Biochemist: How does the starting nanobody sit on its target, a NUDIX domain-containing protein from Paracoccaceae?

The target: MPQPDPAIRPRPGAHLQYAALCWRLKAGRVEVLLITSRETGRWLIPRGWPMAGHSPPETARIEAWEEAGVCGTAGSDCIGVYSYAKGRAPESLRLCQVQVYPLAVSRLAKTFPEQHQRRRKWFTPRKAARKVANEGLAALLDRFDPFASPLERATPLETAPPEGHFRISPGTESAHDPL

The starting binder: EVQLVESGGGLVQPGGSLRLSCAASGRTFDIDIMAWYRQAPGKGRELVAGIFSDGLTKYADSVKGRFTISRDNAKNTLYLQMNSLRPEDTAVYYCVADDWGSDSDDDDGDDGSGYWGQGTLVTVSS

Structure prediction before any mutation:
Amino acid sequence: MPQPDPAIRPRPGAHLQYAALCWRLKAGRVEVLLITSRETGRWLIPRGWPMAGHSPPETARIEAWEEAGVCGTAGSDCIGVYSYAKGRAPESLRLCQVQVYPLAVSRLAKTFPEQHQRRRKWFTPRKAARKVANEGLAALLDRFDPFASPLERATPLETAPPEGHFRISPGTESAHDPL
Amino acid sequence: EVQLVESGGGLVQPGGSLRLSCAASGRTFDIDIMAWYRQAPGKGRELVAGIFSDGLTKYADSVKGRFTISRDNAKNTLYLQMNSLRPEDTAVYYCVADDWGSDSDDDDGDDGSGYWGQGTLVTVSS
Repeated sequence: MPQPDPAIRPRPGAHLQYAALCWRLKAGRVEVLLITSRETGRWLIPRGWPMAGHSPPETARIEAWEEAGVCGTAGSDCIGVYSYAKGRAPESLRLCQVQVYPLAVSRLAKTFPEQHQRRRKWFTPRKAARKVANEGLAALLDRFDPFASPLERATPLETAPPEGHFRISPGTESAHDPL
Repeated sequence: EVQLVESGGGLVQPGGSLRLSCAASGRTFDIDIMAWYRQAPGKGRELVAGIFSDGLTKYADSVKGRFTISRDNAKNTLYLQMNSLRPEDTAVYYCVADDWGSDSDDDDGDDGSGYWGQGTLVTVSS
């Protein structure tokens, strides 16, 4: 079983996922990689369920390759979390908590498992924040600084959903697992 | 350029084993990820297993516990040990090495000009 990051605990009742915030420097600017979800085409970052026998950073790295063709170095520390509700009907919604790991991209592969199911594109962090529907992910992207120390990058669990529970939003991902 | 040559395919009975090899030659110093894909008659190509240069692996669910991917970086050779073979494993097996893309946006996800071998046929039949 993958081990959760000791500094970040799963939210009770939430299904855990791990994600890669893939980044690069291009002409001195930080860019982050977004991908589209398989069914609705919404912009997000690579993510997936825990993988037996793999740590959380290893899971994020594998997901980044499978979904985006990313090769690179995953940081060992979680840099933030966000949550979303999965499902289309209120009674079928499941809460997912996503623990995010930074991944310094060294290469993009042109052949990768989901290359025909997803688009990928580089954005500045601010532009990426405007592209994603999830407010927690947007906040995480907007403040992303790969050169900040782990203490400066880590955000307290202030990004928990407002009012103590998730609200169903127009940006809720499909009931099918898009990962 | 990189050239990939698969070997080790053949006819085997259900429950049997085969070991596939893929020798990479040419400009191999940039290869990080290698993978096995397969294509059964009348179907599209699907990932079987992938391996990073540092040994991290990923398997398709249909082969977990039966297949083992490995690589020898000194020899630039990729392997697939296939155990407990089933008739549904019958396919042409392809070795793939990544072809690195540019820094430009890859909006549509078209397959790149990745390096592919010519394939080796595995037939599982009694």

Structural biologist: All structures and binding changes here are computed predictions, not observations. Numbering is sequential along each chain. The binder's CDR2 lies against a target helix: Phe52 and Leu56 pack there, while Asp54 and Lys58 form salt bridges with target Arg61 and Glu66. CDR1's Ile33 and framework Leu47 meet target Trp65, and the acidic CDR3 follows the target from Arg107 to Arg120.

Biochemist: What happens with Asp98 to Tyr and Asp108 to Lys, in the binder's CDR3?

Structural biologist: This step is predicted to weaken binding. Asp98 originally rests on target Ala109, and Asp108 grazes target Arg119. The variant has no reliable placement, so crowding by tyrosine and repulsion between lysine and arginine are only possibilities.

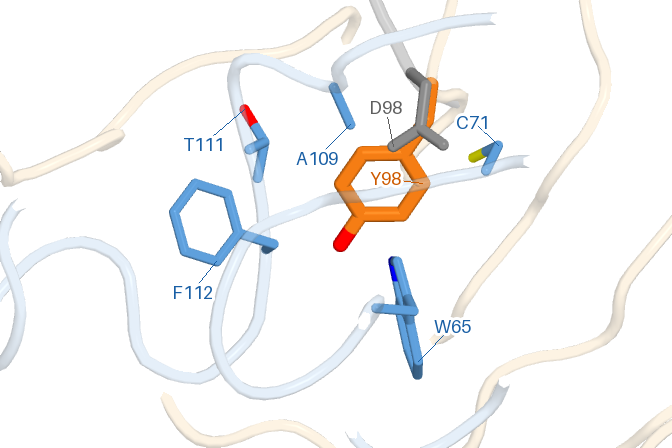
Asp98 to Tyr on the earlier pose near target Ala109 and Thr111, with the old side chain gray, the new orange and target residues blue. Here and below, any dashes link polar atoms that lie close in one sampled model; the text follows the consensus of the predictions, so the two can differ.

Biochemist: And Asp30 to Leu in CDR1, with Asp54 to Lys in CDR2?

Structural biologist: Predicted binding weakens. In the starting design, Asp30 has a backbone hydrogen bond with target Arg107, and Asp54 pairs with target Arg61. The new contacts are uncertain, but lysine would bring like charges together.

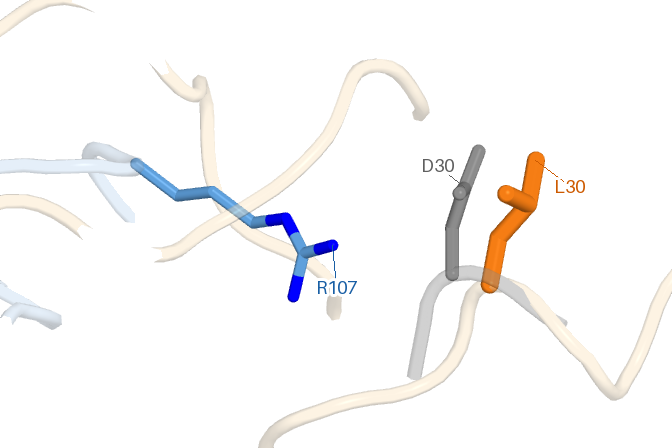
Asp30 to Leu on the earlier pose, beside target Arg107.

Biochemist: What about Asp54 to Asn with Leu56 to Glu?

Structural biologist: These swaps are also expected to weaken binding, and give no dependable pose. Asparagine removes the charge facing target Arg61. Leu56 lies against target Glu58, Arg61 and Ile62, where a carboxylate might be repelled or poorly hydrated.

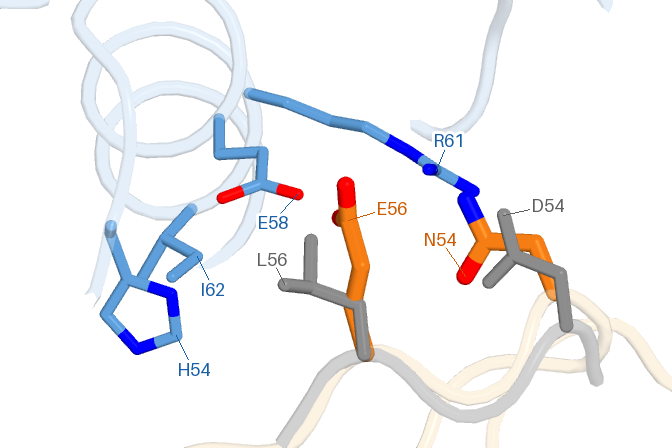
Leu56 to Glu and Asp54 to Asn on the earlier pose, near target Glu58, Arg61 and Ile62.

Biochemist: How do Asp30 to Gly and Asp54 to Ile fare?

Structural biologist: Binding is predicted to weaken, with the pose unresolved. Glycine may loosen CDR1 beside target Arg107, and isoleucine cannot form a salt bridge with target Arg61. Each Asp54 replacement removes that attraction, suggesting it matters, though none comes alone.

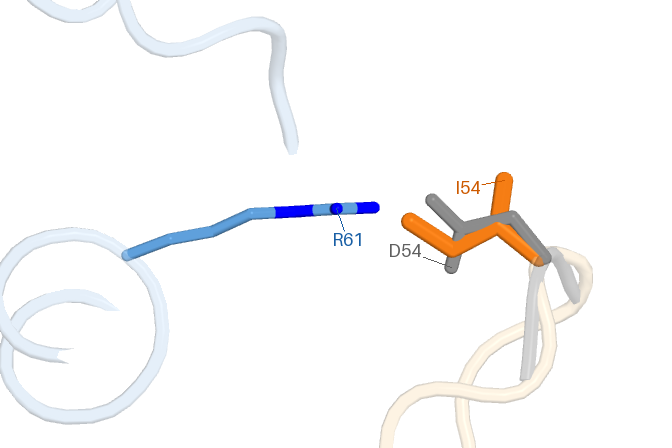
Asp54 to Ile on the earlier pose, beside target Arg61.

Biochemist: And Val96 to Trp with Asp107 to Leu, in CDR3?

Structural biologist: The prediction is weaker binding. Val96 sits against target Thr111, while Asp107 skims target Arg119, Arg120 and Lys121. Without a trustworthy new pose, I can only suggest that tryptophan is too bulky or that this basic patch prefers an acid.

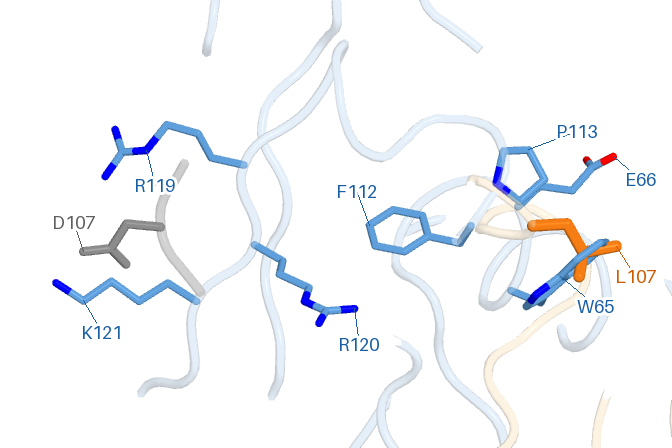
Asp107 to Leu on the earlier pose, with target Arg119, Arg120 and Lys121.

Biochemist: What about Phe52 to Trp in CDR2 and Trp100 to Tyr in CDR3?

Structural biologist: This step is predicted to strengthen binding and becomes the current lead. Phe52 touches target Arg61 and Trp65, whereas Trp52 meets Ile62 and Trp65. Tyr100 keeps target Cys71 and Arg107 but gives up Leu108 and Ala109. The larger ring at 52 may cover the helix better, although either swap could be responsible.

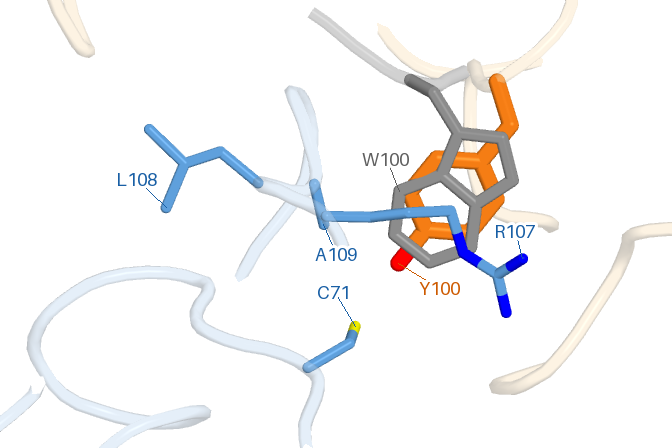
Trp100 to Tyr among target Cys71, Arg107, Leu108 and Ala109.

Biochemist: From that lead, what do Gly101 to Val and Asp111 to Asn do in CDR3?

Structural biologist: They are predicted to strengthen binding greatly, and both carry forward. Gly101 has no stable contact, but Val101 nestles against target Leu108, and their backbones hydrogen-bond. Binder Asp99 gains a backbone-to-backbone bond with target Lys110, and binder Asp108 a salt bridge with target Arg119, while Ile33 leaves target Cys71. Valine plausibly favors an extended backbone suited to such pairing. Binder position 111 has no lasting contact before or after, but could contribute indirectly.

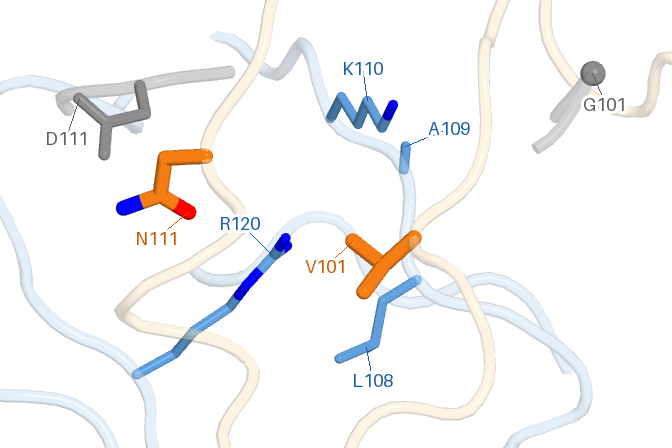
Gly101 to Val and Asp111 to Asn, with the old binder laid onto the new pose, near target Leu108, Lys110 and Arg120.

Biochemist: Then Tyr100 to Phe with Asp110 to Glu?

Structural biologist: Modelled binding weakens. In the current lead, Tyr100 contacts target Arg107 and Ala109; phenylalanine, lacking the hydroxyl, keeps only Arg107. Glu110 loses aspartate's glancing touch on target Lys110, and the salt bridge to target Arg119 disappears. Any of these losses might matter.

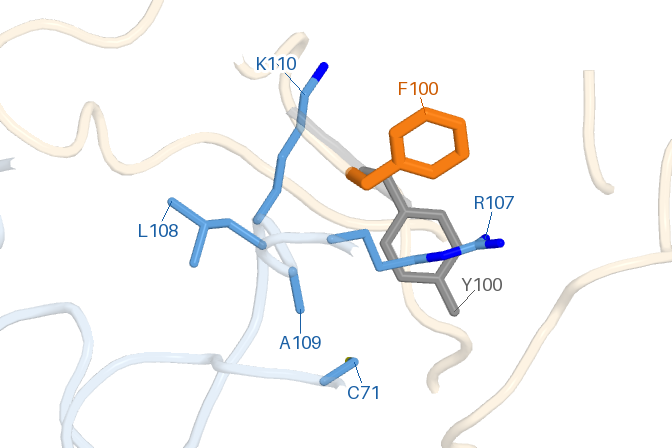
Tyr100 to Phe beside target Arg107 and Ala109.

Biochemist: What of Asp30 to Glu and Tyr100 to Met?

Structural biologist: That pair is predicted to weaken binding. Glu30 keeps the backbone hydrogen bond with target Arg107, but loses the salt bridge Asp30 makes there in this lead. Met100 merely brushes that arginine, and the backbone pairing with target Lys110 goes. A flexible chain may brace the loop less well than a ring.

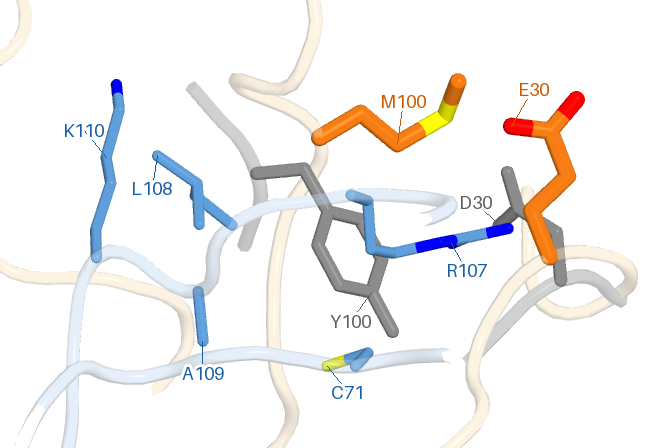
Tyr100 to Met and Asp30 to Glu near target Arg107, Ala109 and Lys110.

Biochemist: And Asn111 to Phe with Gly114 to Tyr, further along CDR3?

Structural biologist: Expected binding is much weaker. Phe111 finds a new contact with target Phe112, but Tyr114 trades glycine's backbone hydrogen bond with target Thr111 for packing, and Val101 stops packing against target Leu108. The added bulk may displace the loop.

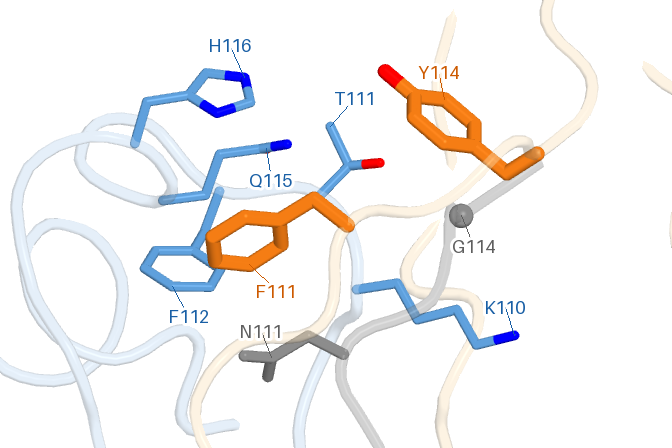
Gly114 to Tyr and Asn111 to Phe, with the old binder laid onto the new pose, near target Thr111 and Phe112.

Biochemist: How about Ile33 to Val in CDR1 and Ser113 to Asp in CDR3?

Structural biologist: Together they are predicted to strengthen binding, making this the current lead. Val33 retains the contact with target Trp65. Asp113, like serine, grazes target Lys110 and Thr111, and adds Gln115, while binder Asp98 leaves target Ala109. These contacts don't readily explain the gain, though an acid near lysine may help.

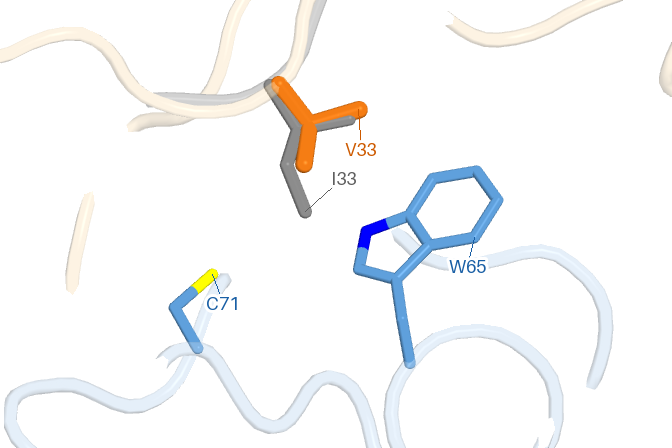
Ile33 to Val beside target Trp65 and Cys71.

Biochemist: What follows from Trp52 to Val and Tyr100 to Gln?

Structural biologist: Predicted binding weakens sharply, and no credible pose emerges. The lead's Trp52 covers target Arg61, Ile62 and Trp65, while Tyr100 meets target Arg107 and Ala109. Removing both rings probably strips packing from two separate patches.

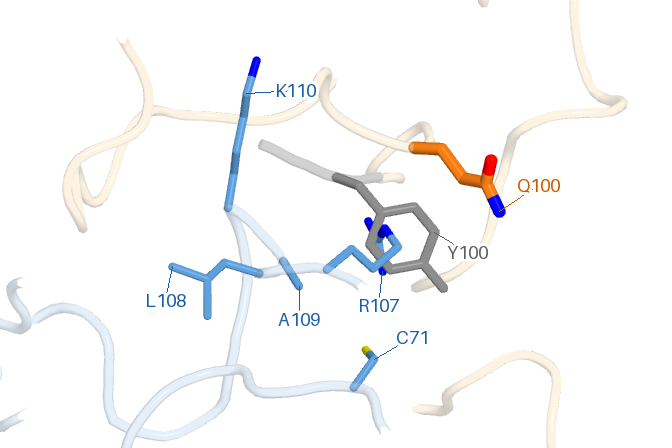
Tyr100 to Gln near target Arg107 and Ala109.

Biochemist: And Asp107 to Ser with Gly112 to Pro, in CDR3?

Structural biologist: This step is predicted to weaken binding greatly. Ser107 loses a faint contact with target Arg120, and Pro112 grazes target Lys110 but no longer Gln115. Such small changes don't account for the drop; lost charge or proline's restricted backbone might.

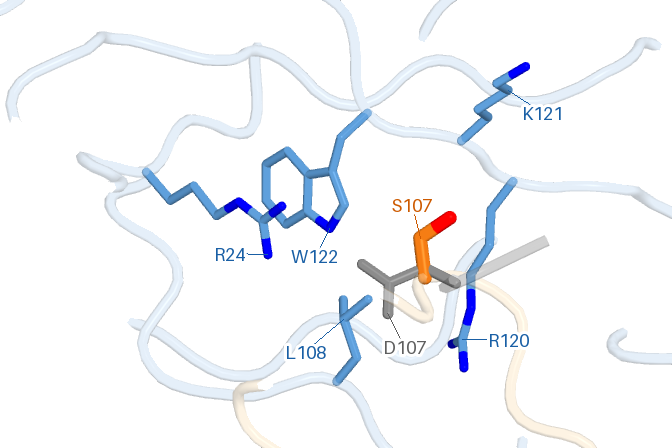
Asp107 to Ser near target Arg120 and Lys121.

Biochemist: What about Tyr100 to Phe with Asp105 to Gly?

Structural biologist: Binding comes out weaker in the prediction. Phe100 again keeps target Arg107 and loses Ala109, while binder position 105 only skims target Lys26 either way. The repetition suggests tyrosine's hydroxyl helps seat the ring, but neither step isolates it.

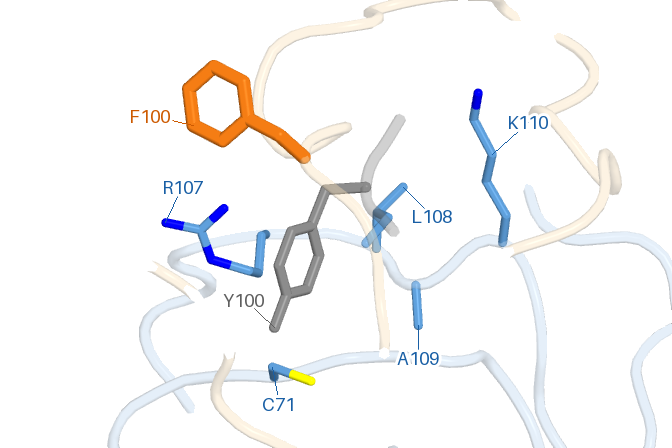
Tyr100 to Phe among target Cys71, Arg107 and Ala109.

Biochemist: And Asn111 to Pro with Asp113 to Pro?

Structural biologist: A large weakening is predicted. In the current lead, Asn111 hydrogen-bonds to target Arg120; Pro111 instead leans on target Lys110. Pro113 retains only a light touch on that lysine. The prolines remove polar groups and may bend CDR3 unfavorably.

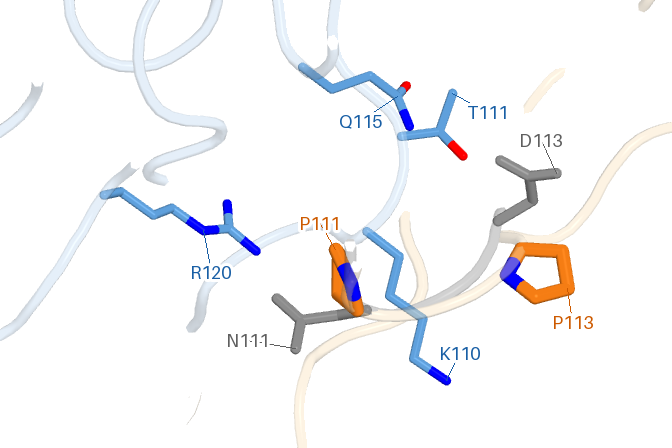
Asn111 to Pro and Asp113 to Pro near target Lys110, Gln115 and Arg120.

Biochemist: How do Thr57 to Asn in CDR2 and Tyr100 to Gln fare?

Structural biologist: They are expected to weaken binding substantially. Asn57 preserves the backbone hydrogen bond with target His54. Gln100 replaces tyrosine's packing with glancing contacts, both backbone pairings with target Leu108 and Lys110 vanish, and binder Asp99 loses its salt bridge to that lysine. This points toward position 100, without proving it.

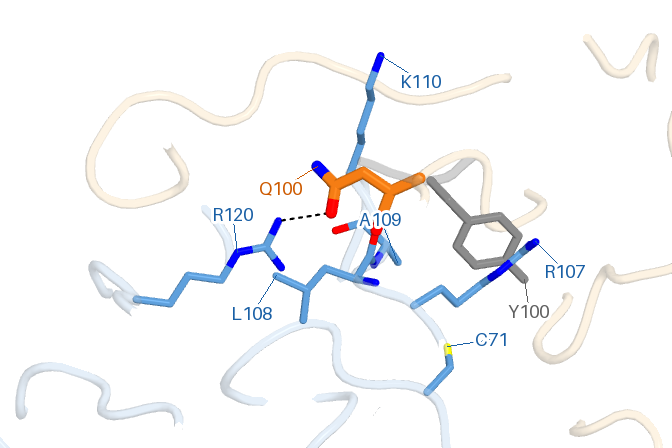
Tyr100 to Gln near target Arg107, Leu108 and Lys110.

Biochemist: Which design comes out best overall?

Structural biologist: The one carrying Ile33 to Val, Phe52 to Trp, Trp100 to Tyr, Gly101 to Val, Asp111 to Asn and Ser113 to Asp. It is predicted to bind far more strongly than the start, with a confidently modelled interface.

Its sequence: EVQLVESGGGLVQPGGSLRLSCAASGRTFDIDVMAWYRQAPGKGRELVAGIWSDGLTKYADSVKGRFTISRDNAKNTLYLQMNSLRPEDTAVYYCVADDYVSDSDDDDGDNGDGYWGQGTLVTVSS

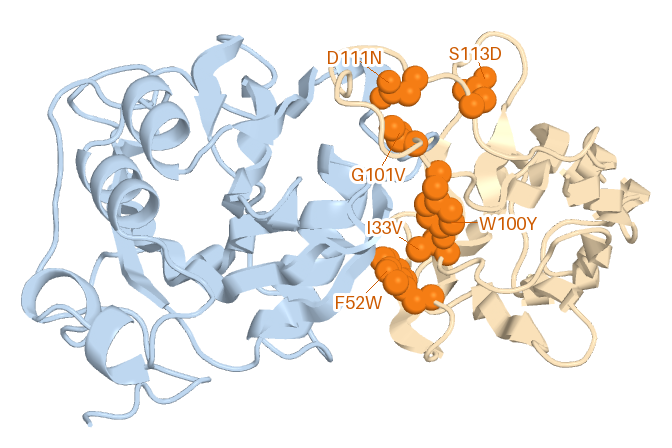
The final complex, with the target pale blue, the binder pale orange and changed side chains as orange spheres.

Biochemist: So what does this target want from a binder?

Structural biologist: The predictions favor two gripping surfaces, though paired swaps leave individual credit uncertain. Against the target helix, they favor a broad aromatic at binder position 52 and hydrophobic side chains at 33, 47 and 56, flanked by an acid at 54 for target Arg61 and a base at 58 for target Glu66.

Along target Arg107 to Thr111, they favor backbone pairing through binder Asp99 and Val101, with tyrosine between them, a compact side chain at 96 and glycine at 114. Binder Asp30, Asp108 and Asn111 supply polar partners for target Arg107, Arg119 and Arg120, respectively.

They disfavor removing acids near the target's basic residues, losing the rings at binder positions 52 and 100, adding bulk at 96, 98 or 114, and placing proline at 111 to 113.